Target, the Mga helix-turn-helix domain-containing protein of Weissella diestrammenae: MNGEIMEIDNFFLNSRDIEKVQLIEFLLKINESIIEFDTIATEMFLSDYLIKQAVKDINLDALSINLPVLLEVKKRTIIKKPFLSRFINLQLRKLYFEHSENAIFSSHQSLLKKKLRL

Starting minibinder: PSSEEELIEELLELLARMFDEIEERAREVNPDMEKVSDEEWEEIYREVEPEVKKEMIEVLKRNQ

This is the structural model for those sequences.
């Protein structure tokens, strides 16, 4: 459980990137390499469609930084590929914060100011 | 306005330094970061993230 840093991450990352980070963190906490969709749906409140979409997007993000495919969907399970690790999670988090930094400087500075002033 | 831009930039700089610090500590554990265990990664995160959070809170307090 990463307490207060996760709250600040919510201010910087968009909802889709947060969803991907949370899914990866959840999968890394589980020792099994094969995880049922029902387990994920119970913990993260995601539909089958959203789970499949998140896996696809995570693999595309990994490919964009020259990493291999990290996850596979077979029927209603996620299979963790051996390359998935805490080190790889760090690289993906850096990518997602880079996305938010560019968006903040380019387009949404006013909205971020509102979120920070609570 | 320029103070709010400075706030945003400072928070983003703290996030970047958090990732640099995490990697630096990982390399102290093992120069080949792929060989750092998941438990060692978790310990590094537990040591770094509260420190960064503390700094972010101080930044936010200065701009109340």

All complexes here are computed models, and all binding outcomes are predicted rather than measured.

## Leu11Met and Leu15Val

Problem: Binder Leu11 grazes target Phe12 and Leu116, while binder Leu15 rests against target Phe12 and Phe97. What do Leu11Met and Leu15Val do together?

Solution: Predicted affinity is higher, and this variant becomes the baseline. Met11 settles against target Phe12, and Val15 keeps both aromatic partners. Flexible methionine may fit the ring better, but neither mutation is tested alone.

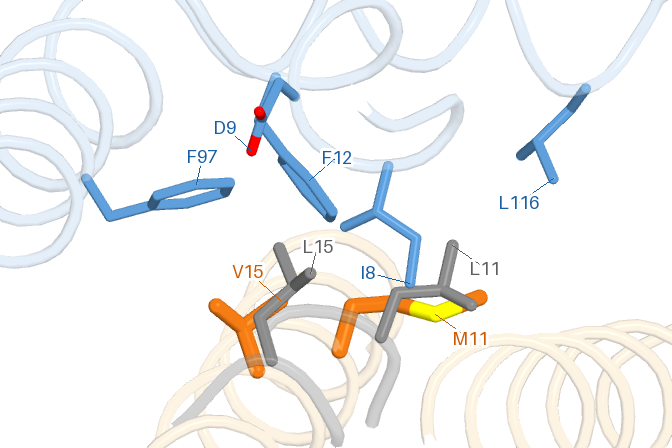
Leu11Met and Leu15Val near target Phe12 and Phe97, with old side chains gray, new ones orange and target residues blue. In every panel, a dashed line is a polar contact in that particular model; a bond that most other predictions lack is treated as absent in the text.

## Lys53Ile

Problem: Binder Lys53 forms a salt bridge with target Glu7. Does removing its charge through Lys53Ile matter?

Solution: Predicted affinity is about the same, so the baseline stays. The binder shifts, and Ile53 meets target Ile8. Nonpolar contact may offset the lost bridge.

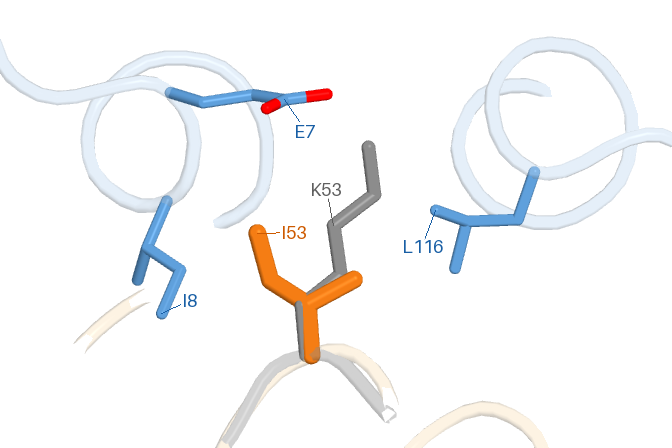
Lys53Ile near target Glu7 and Ile8, with the old binder overlaid on the new pose.

## Tyr45Trp

Problem: Binder Tyr45 only brushes target Arg86, Leu90 and Arg93. What comes of a larger ring, Tyr45Trp?

Solution: Expected affinity hardly moves, and tyrosine stays. Trp45 leans on target Leu90, but binder Met56 leaves target Phe12, so gains and losses may cancel.

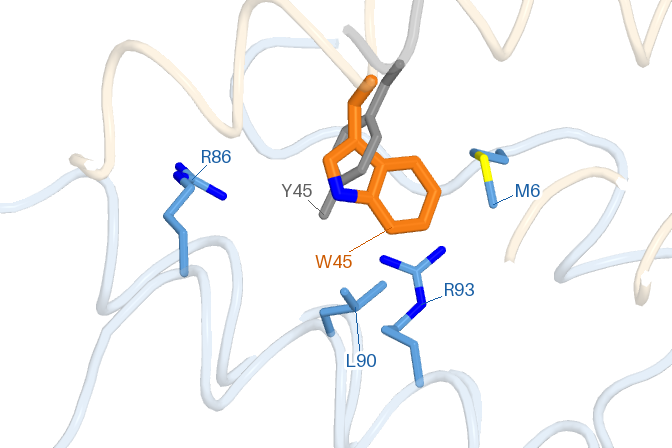
Tyr45Trp beside target Arg86, Leu90 and Arg93.

## Phe19Asp and Lys53His

Problem: Binder Phe19 lies among target Leu90, Arg93, Lys94 and Phe97, and binder Lys53 pairs with target Glu7. How do Phe19Asp and Lys53His fare?

Solution: The pair is expected to reduce affinity greatly and is dropped. No reliable bound arrangement emerges. Putting a carboxylate in a largely nonpolar site is probably costly, though His53 may share the blame.

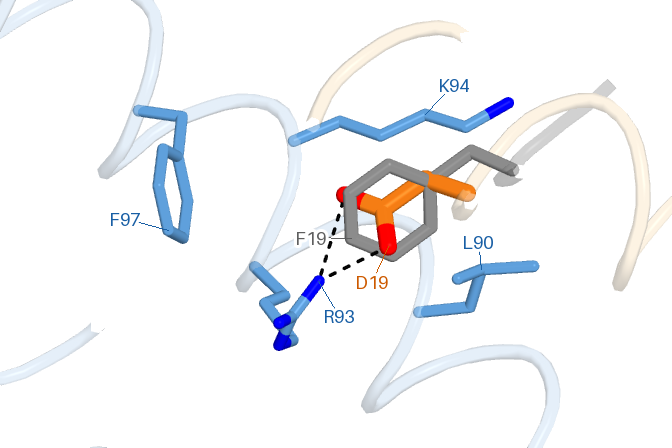
Phe19Asp with target Leu90, Arg93, Lys94 and Phe97.

## Lys53Leu

Problem: Binder Lys53 still bridges to target Glu7. What should we expect from Lys53Leu?

Solution: This mutation is expected to enhance affinity and joins the baseline. Leu53 touches target Glu7, Ile8 and Phe11. Since isoleucine brings no gain, shape probably matters as well as hydrophobicity: leucine branches farther from the backbone.

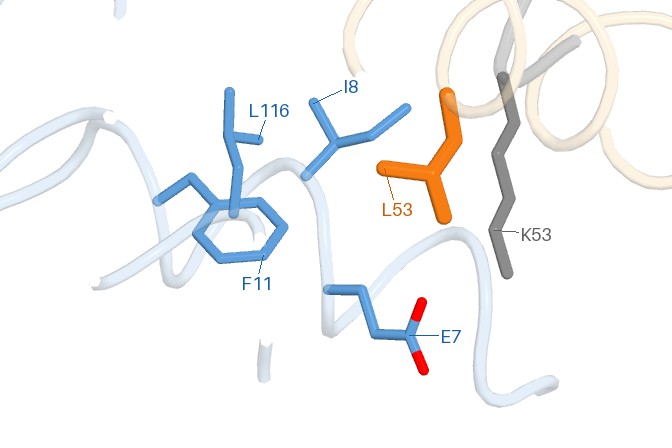
Lys53Leu among target Glu7, Ile8 and Phe11.

## Asp38Glu

Problem: Binder Asp38 sits against target Arg86. What happens when Asp38Glu lengthens the acid?

Solution: Predicted affinity is lower, so aspartate remains. Glu38 gains a salt bridge to target Arg86, but binder Glu42 loses its own, and binder Glu34 leaves target Phe87. The acids at 38 and 42 may compete for one arginine.

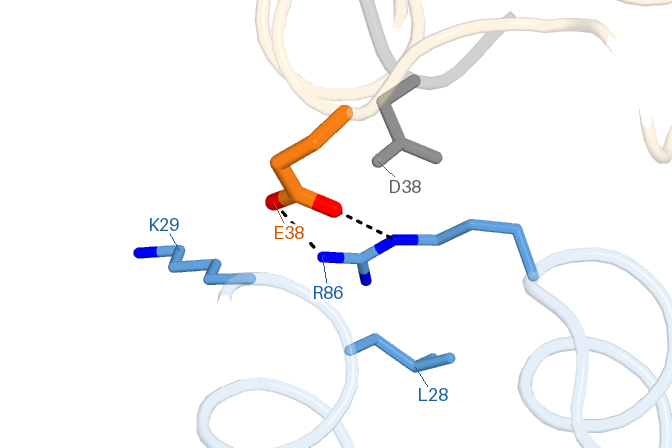
Asp38Glu near target Leu28, Lys29 and Arg86.

## Leu7Met

Problem: Binder Leu7 just skims target Lys113. Does Leu7Met make a difference?

Solution: Predicted affinity is essentially unchanged, and the baseline holds. Met7 finds no lasting partner, suggesting that this position is peripheral.

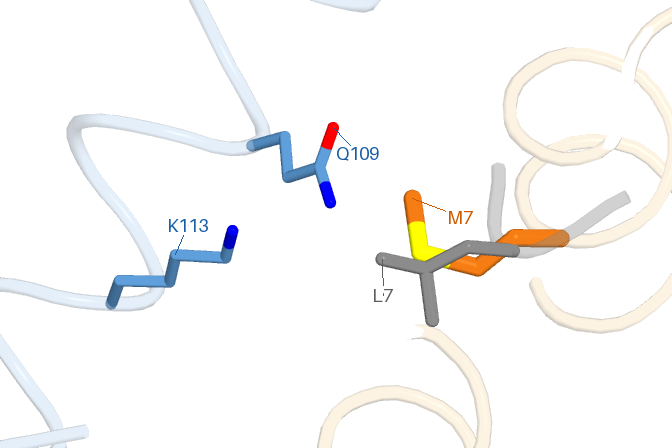
Leu7Met with target Gln109 and Lys113.

## Phe19Tyr and Glu23Val

Problem: Binder Phe19 contacts target Leu90, Arg93, Lys94 and Phe97, while binder Glu23 bridges to that same lysine. What follows from Phe19Tyr with Glu23Val?

Solution: The variant is expected to reduce affinity and is set aside. In a shifted pose, Tyr19 hydrogen-bonds to target Asp9, and Val23 meets target Phe87 and Leu90. Both let go of target Lys94, a possible cost, but their effects cannot be separated here.

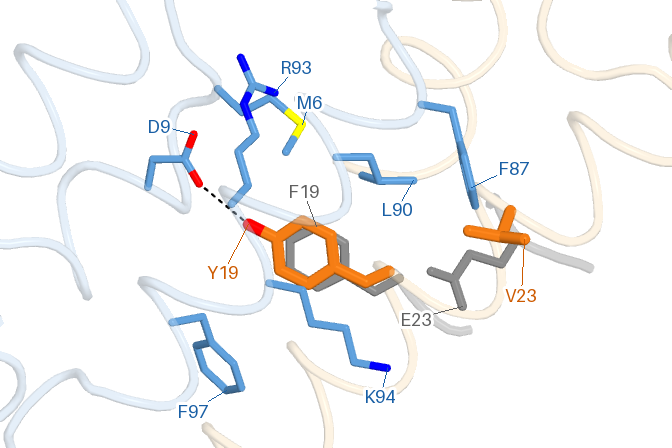
Phe19Tyr and Glu23Val near target Asp9, Phe87, Leu90 and Lys94.

## Ile22Phe

Problem: Binder Ile22 rests on target Leu90. How does an aromatic replacement, Ile22Phe, compare?

Solution: Modelled affinity is similar, and isoleucine is retained. Phe22 touches the same leucine, so the extra bulk apparently adds little.

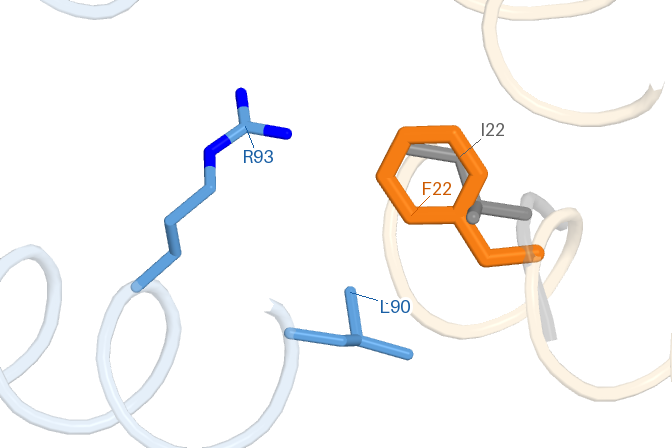
Ile22Phe beside target Leu90 and Arg93.

## Glu23Val

Problem: Binder Glu23 pairs with target Lys94. What does Glu23Val do alone?

Solution: Predicted affinity is lower, and glutamate stays. Val23 contacts target Phe87, but the binder moves and its Glu42 loses the bridge to target Arg86. Nonpolar contact seems a poor substitute for the Lys94 salt bridge. This mutation could also explain the earlier result with Phe19Tyr.

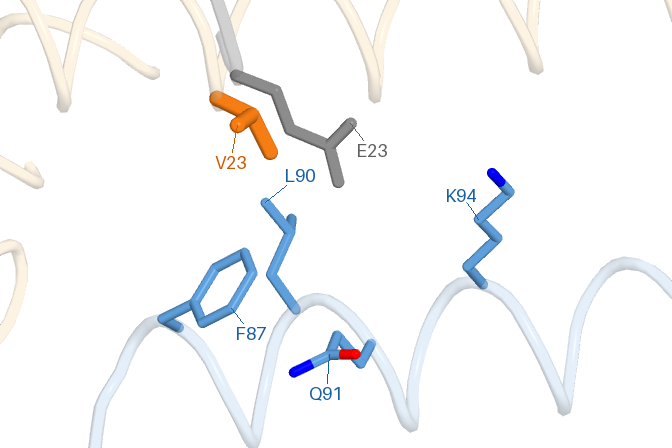
Glu23Val near target Phe87, Leu90 and Lys94.

## Asp38Arg

Problem: Binder Asp38 adjoins target Arg86. What if Asp38Arg reverses the charge?

Solution: The reversal is expected to reduce affinity and is not kept. Arg38 lies close to target Arg86, the pose shifts, and binder Glu42 again loses its bridge. Repulsion is plausible, and the glutamate result suggests that length matters too.

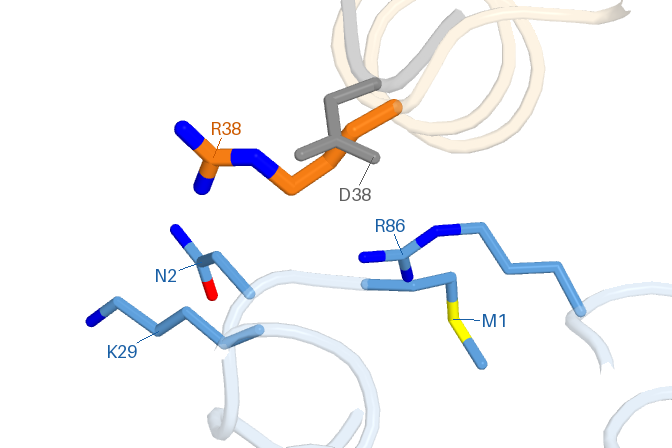
Asp38Arg near target Lys29 and Arg86, with the old binder overlaid on the new pose.

## Met56Phe

Problem: Binder Met56 lies against target Phe12. What is the effect of Met56Phe?

Solution: Predicted affinity is much higher, making this variant the baseline. Phe56 nestles among target Ile8, Phe11 and Phe12. As the pose adjusts, binder Leu12 reaches target Phe97, and binder Val15 reaches target Ile8 and Asp9. The rigid ring probably fills this hydrophobic patch better and helps seat the first helix.

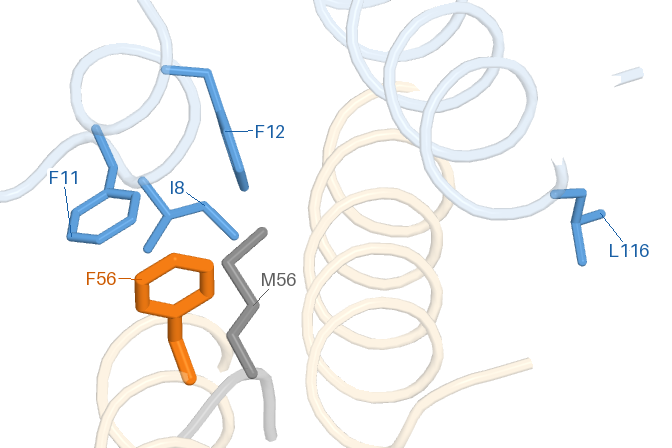
Met56Phe among target Ile8, Phe11 and Phe12.

## Tyr45Phe

Problem: Binder Tyr45 now touches target Arg86 and hydrogen-bonds to its backbone. What happens when Tyr45Phe removes the hydroxyl?

Solution: Predicted affinity is far lower, so tyrosine remains. Phe45 contacts target Arg86 and Leu90 but cannot form the hydrogen bond, and binder Leu12 and Val15 lose their new contacts. The hydroxyl may anchor this pose, a role it seems to lack when the earlier Tyr45Trp is tolerated.

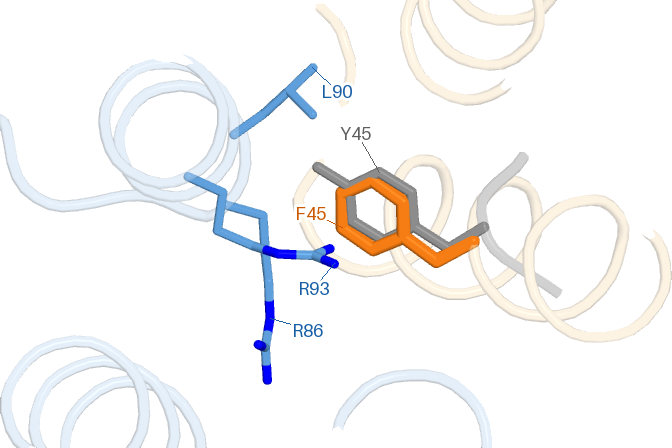
Tyr45Phe beside target Arg86, Leu90 and Arg93.

## Ile57Lys

Problem: Binder Ile57 has no stable contact with the target. What does Ile57Lys bring?

Solution: It is expected to reduce affinity sharply and is discarded. Lys57 bridges to target Glu7, but the binder shifts, again undoing the recent gains at its Leu12 and Val15. The new ion pair may come at the expense of more valuable packing.

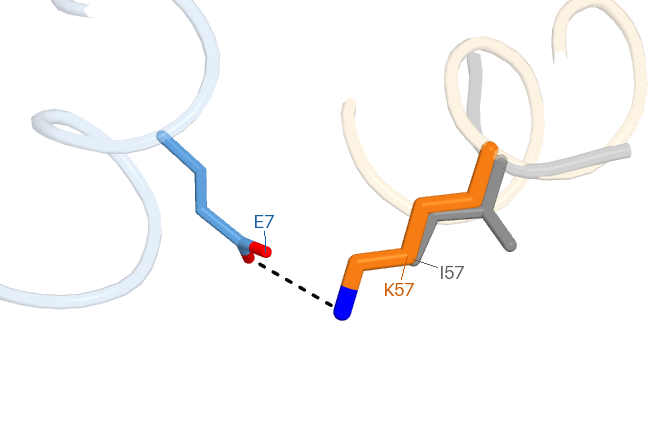
Ile57Lys with target Glu7.

## Val29Ile and Phe56Ile

Problem: Binder Val29 has no regular target partner, whereas binder Phe56 touches target Ile8, Phe11 and Phe12. How do Val29Ile and Phe56Ile fare together?

Solution: Predicted affinity is much lower, and the baseline stands. Ile29 stays off the interface, while Ile56 keeps target Ile8 and Phe12 but misses Phe11. Losing the ring may hurt, although the pair cannot establish that.

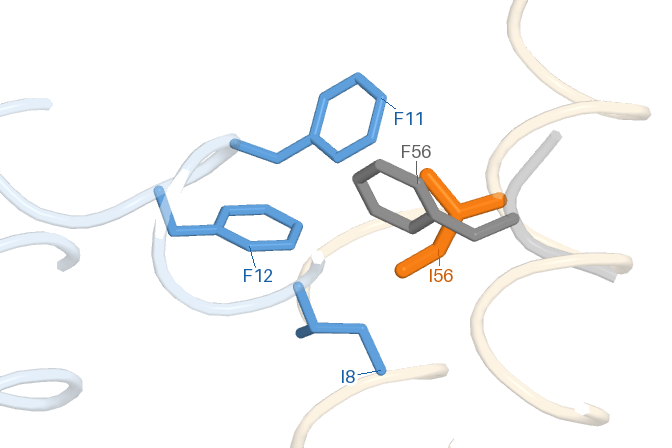
Phe56Ile among target Ile8, Phe11 and Phe12.

## Val29Ile

Problem: Binder Val29 lies in the first helix, away from the interface. What does Val29Ile do by itself?

Solution: Predicted affinity is far lower, so valine stays. Ile29 still engages no target residue, yet the pose shifts and binder Leu12 and Val15 lose partners. Direct contacts do not explain this, and the previous loss cannot be assigned to Phe56Ile.

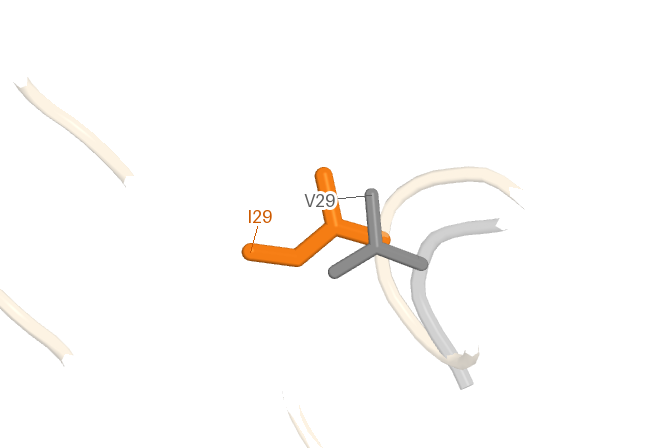
Val29Ile, with no target residue near enough to draw.

## Pro31Gly and Asp38Glu

Problem: Binder Pro31, in the loop, makes no persistent target contact. Binder Asp38 touches target Ser85 and Arg86, hydrogen-bonding to the arginine's backbone. What do Pro31Gly and Asp38Glu yield?

Solution: They are expected to reduce affinity greatly, and neither is kept. Glu38 bridges to target Lys29 and Arg86 but lacks the backbone bond, and binder Val15 and Met18 slip off target Ile8. Glutamate's earlier result suggests that it contributes, while glycine may loosen the loop.

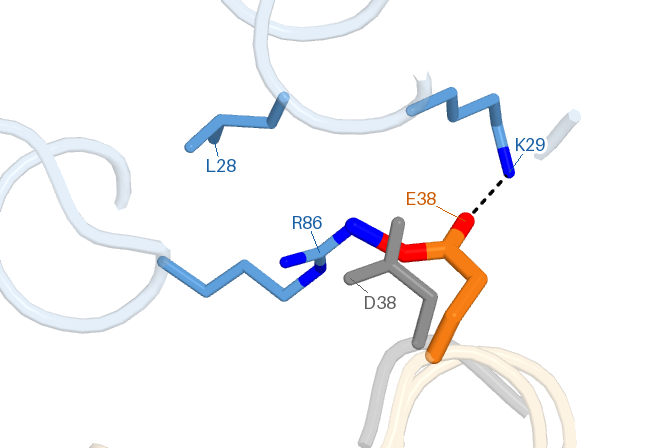
Asp38Glu near target Lys29 and Arg86, with the old binder overlaid on the new pose.

## What the target wants

The best design carries Leu11Met, Leu15Val, Lys53Leu and Met56Phe, and its predicted affinity is much higher than that of the starting binder.

Final sequence: PSSEEELIEEMLELVARMFDEIEERAREVNPDMEKVSDEEWEEIYREVEPEVLKEFIEVLKRNQ

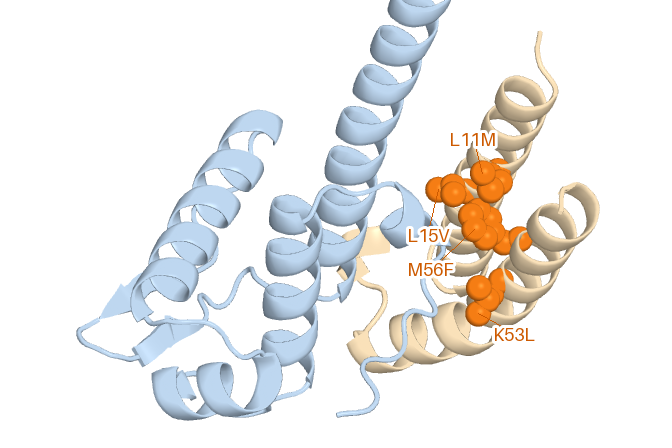
The final complex, with the target pale blue, the binder pale orange and mutated side chains as orange spheres.

The predictions favor hydrophobic coverage of target Ile8, Phe11, Phe12 and Phe97, supplied by binder Phe56 and Leu53 alongside Met11, Leu12 and Val15. Binder Phe19, Ile22 and Trp41 extend that surface over target Leu90.

They also favor specific polar groups on the binder: Glu23 facing target Lys94, and a short Asp38 and the Tyr45 hydroxyl bonding to the backbone of target Arg86, whose side chain pairs with binder Glu42.

They disfavor longer or positive side chains at binder position 38, valine at 23, lysine at 57, isoleucine at 29 and probably an acid at 19. In these models, an added salt bridge does not make up for disturbing the surrounding fit.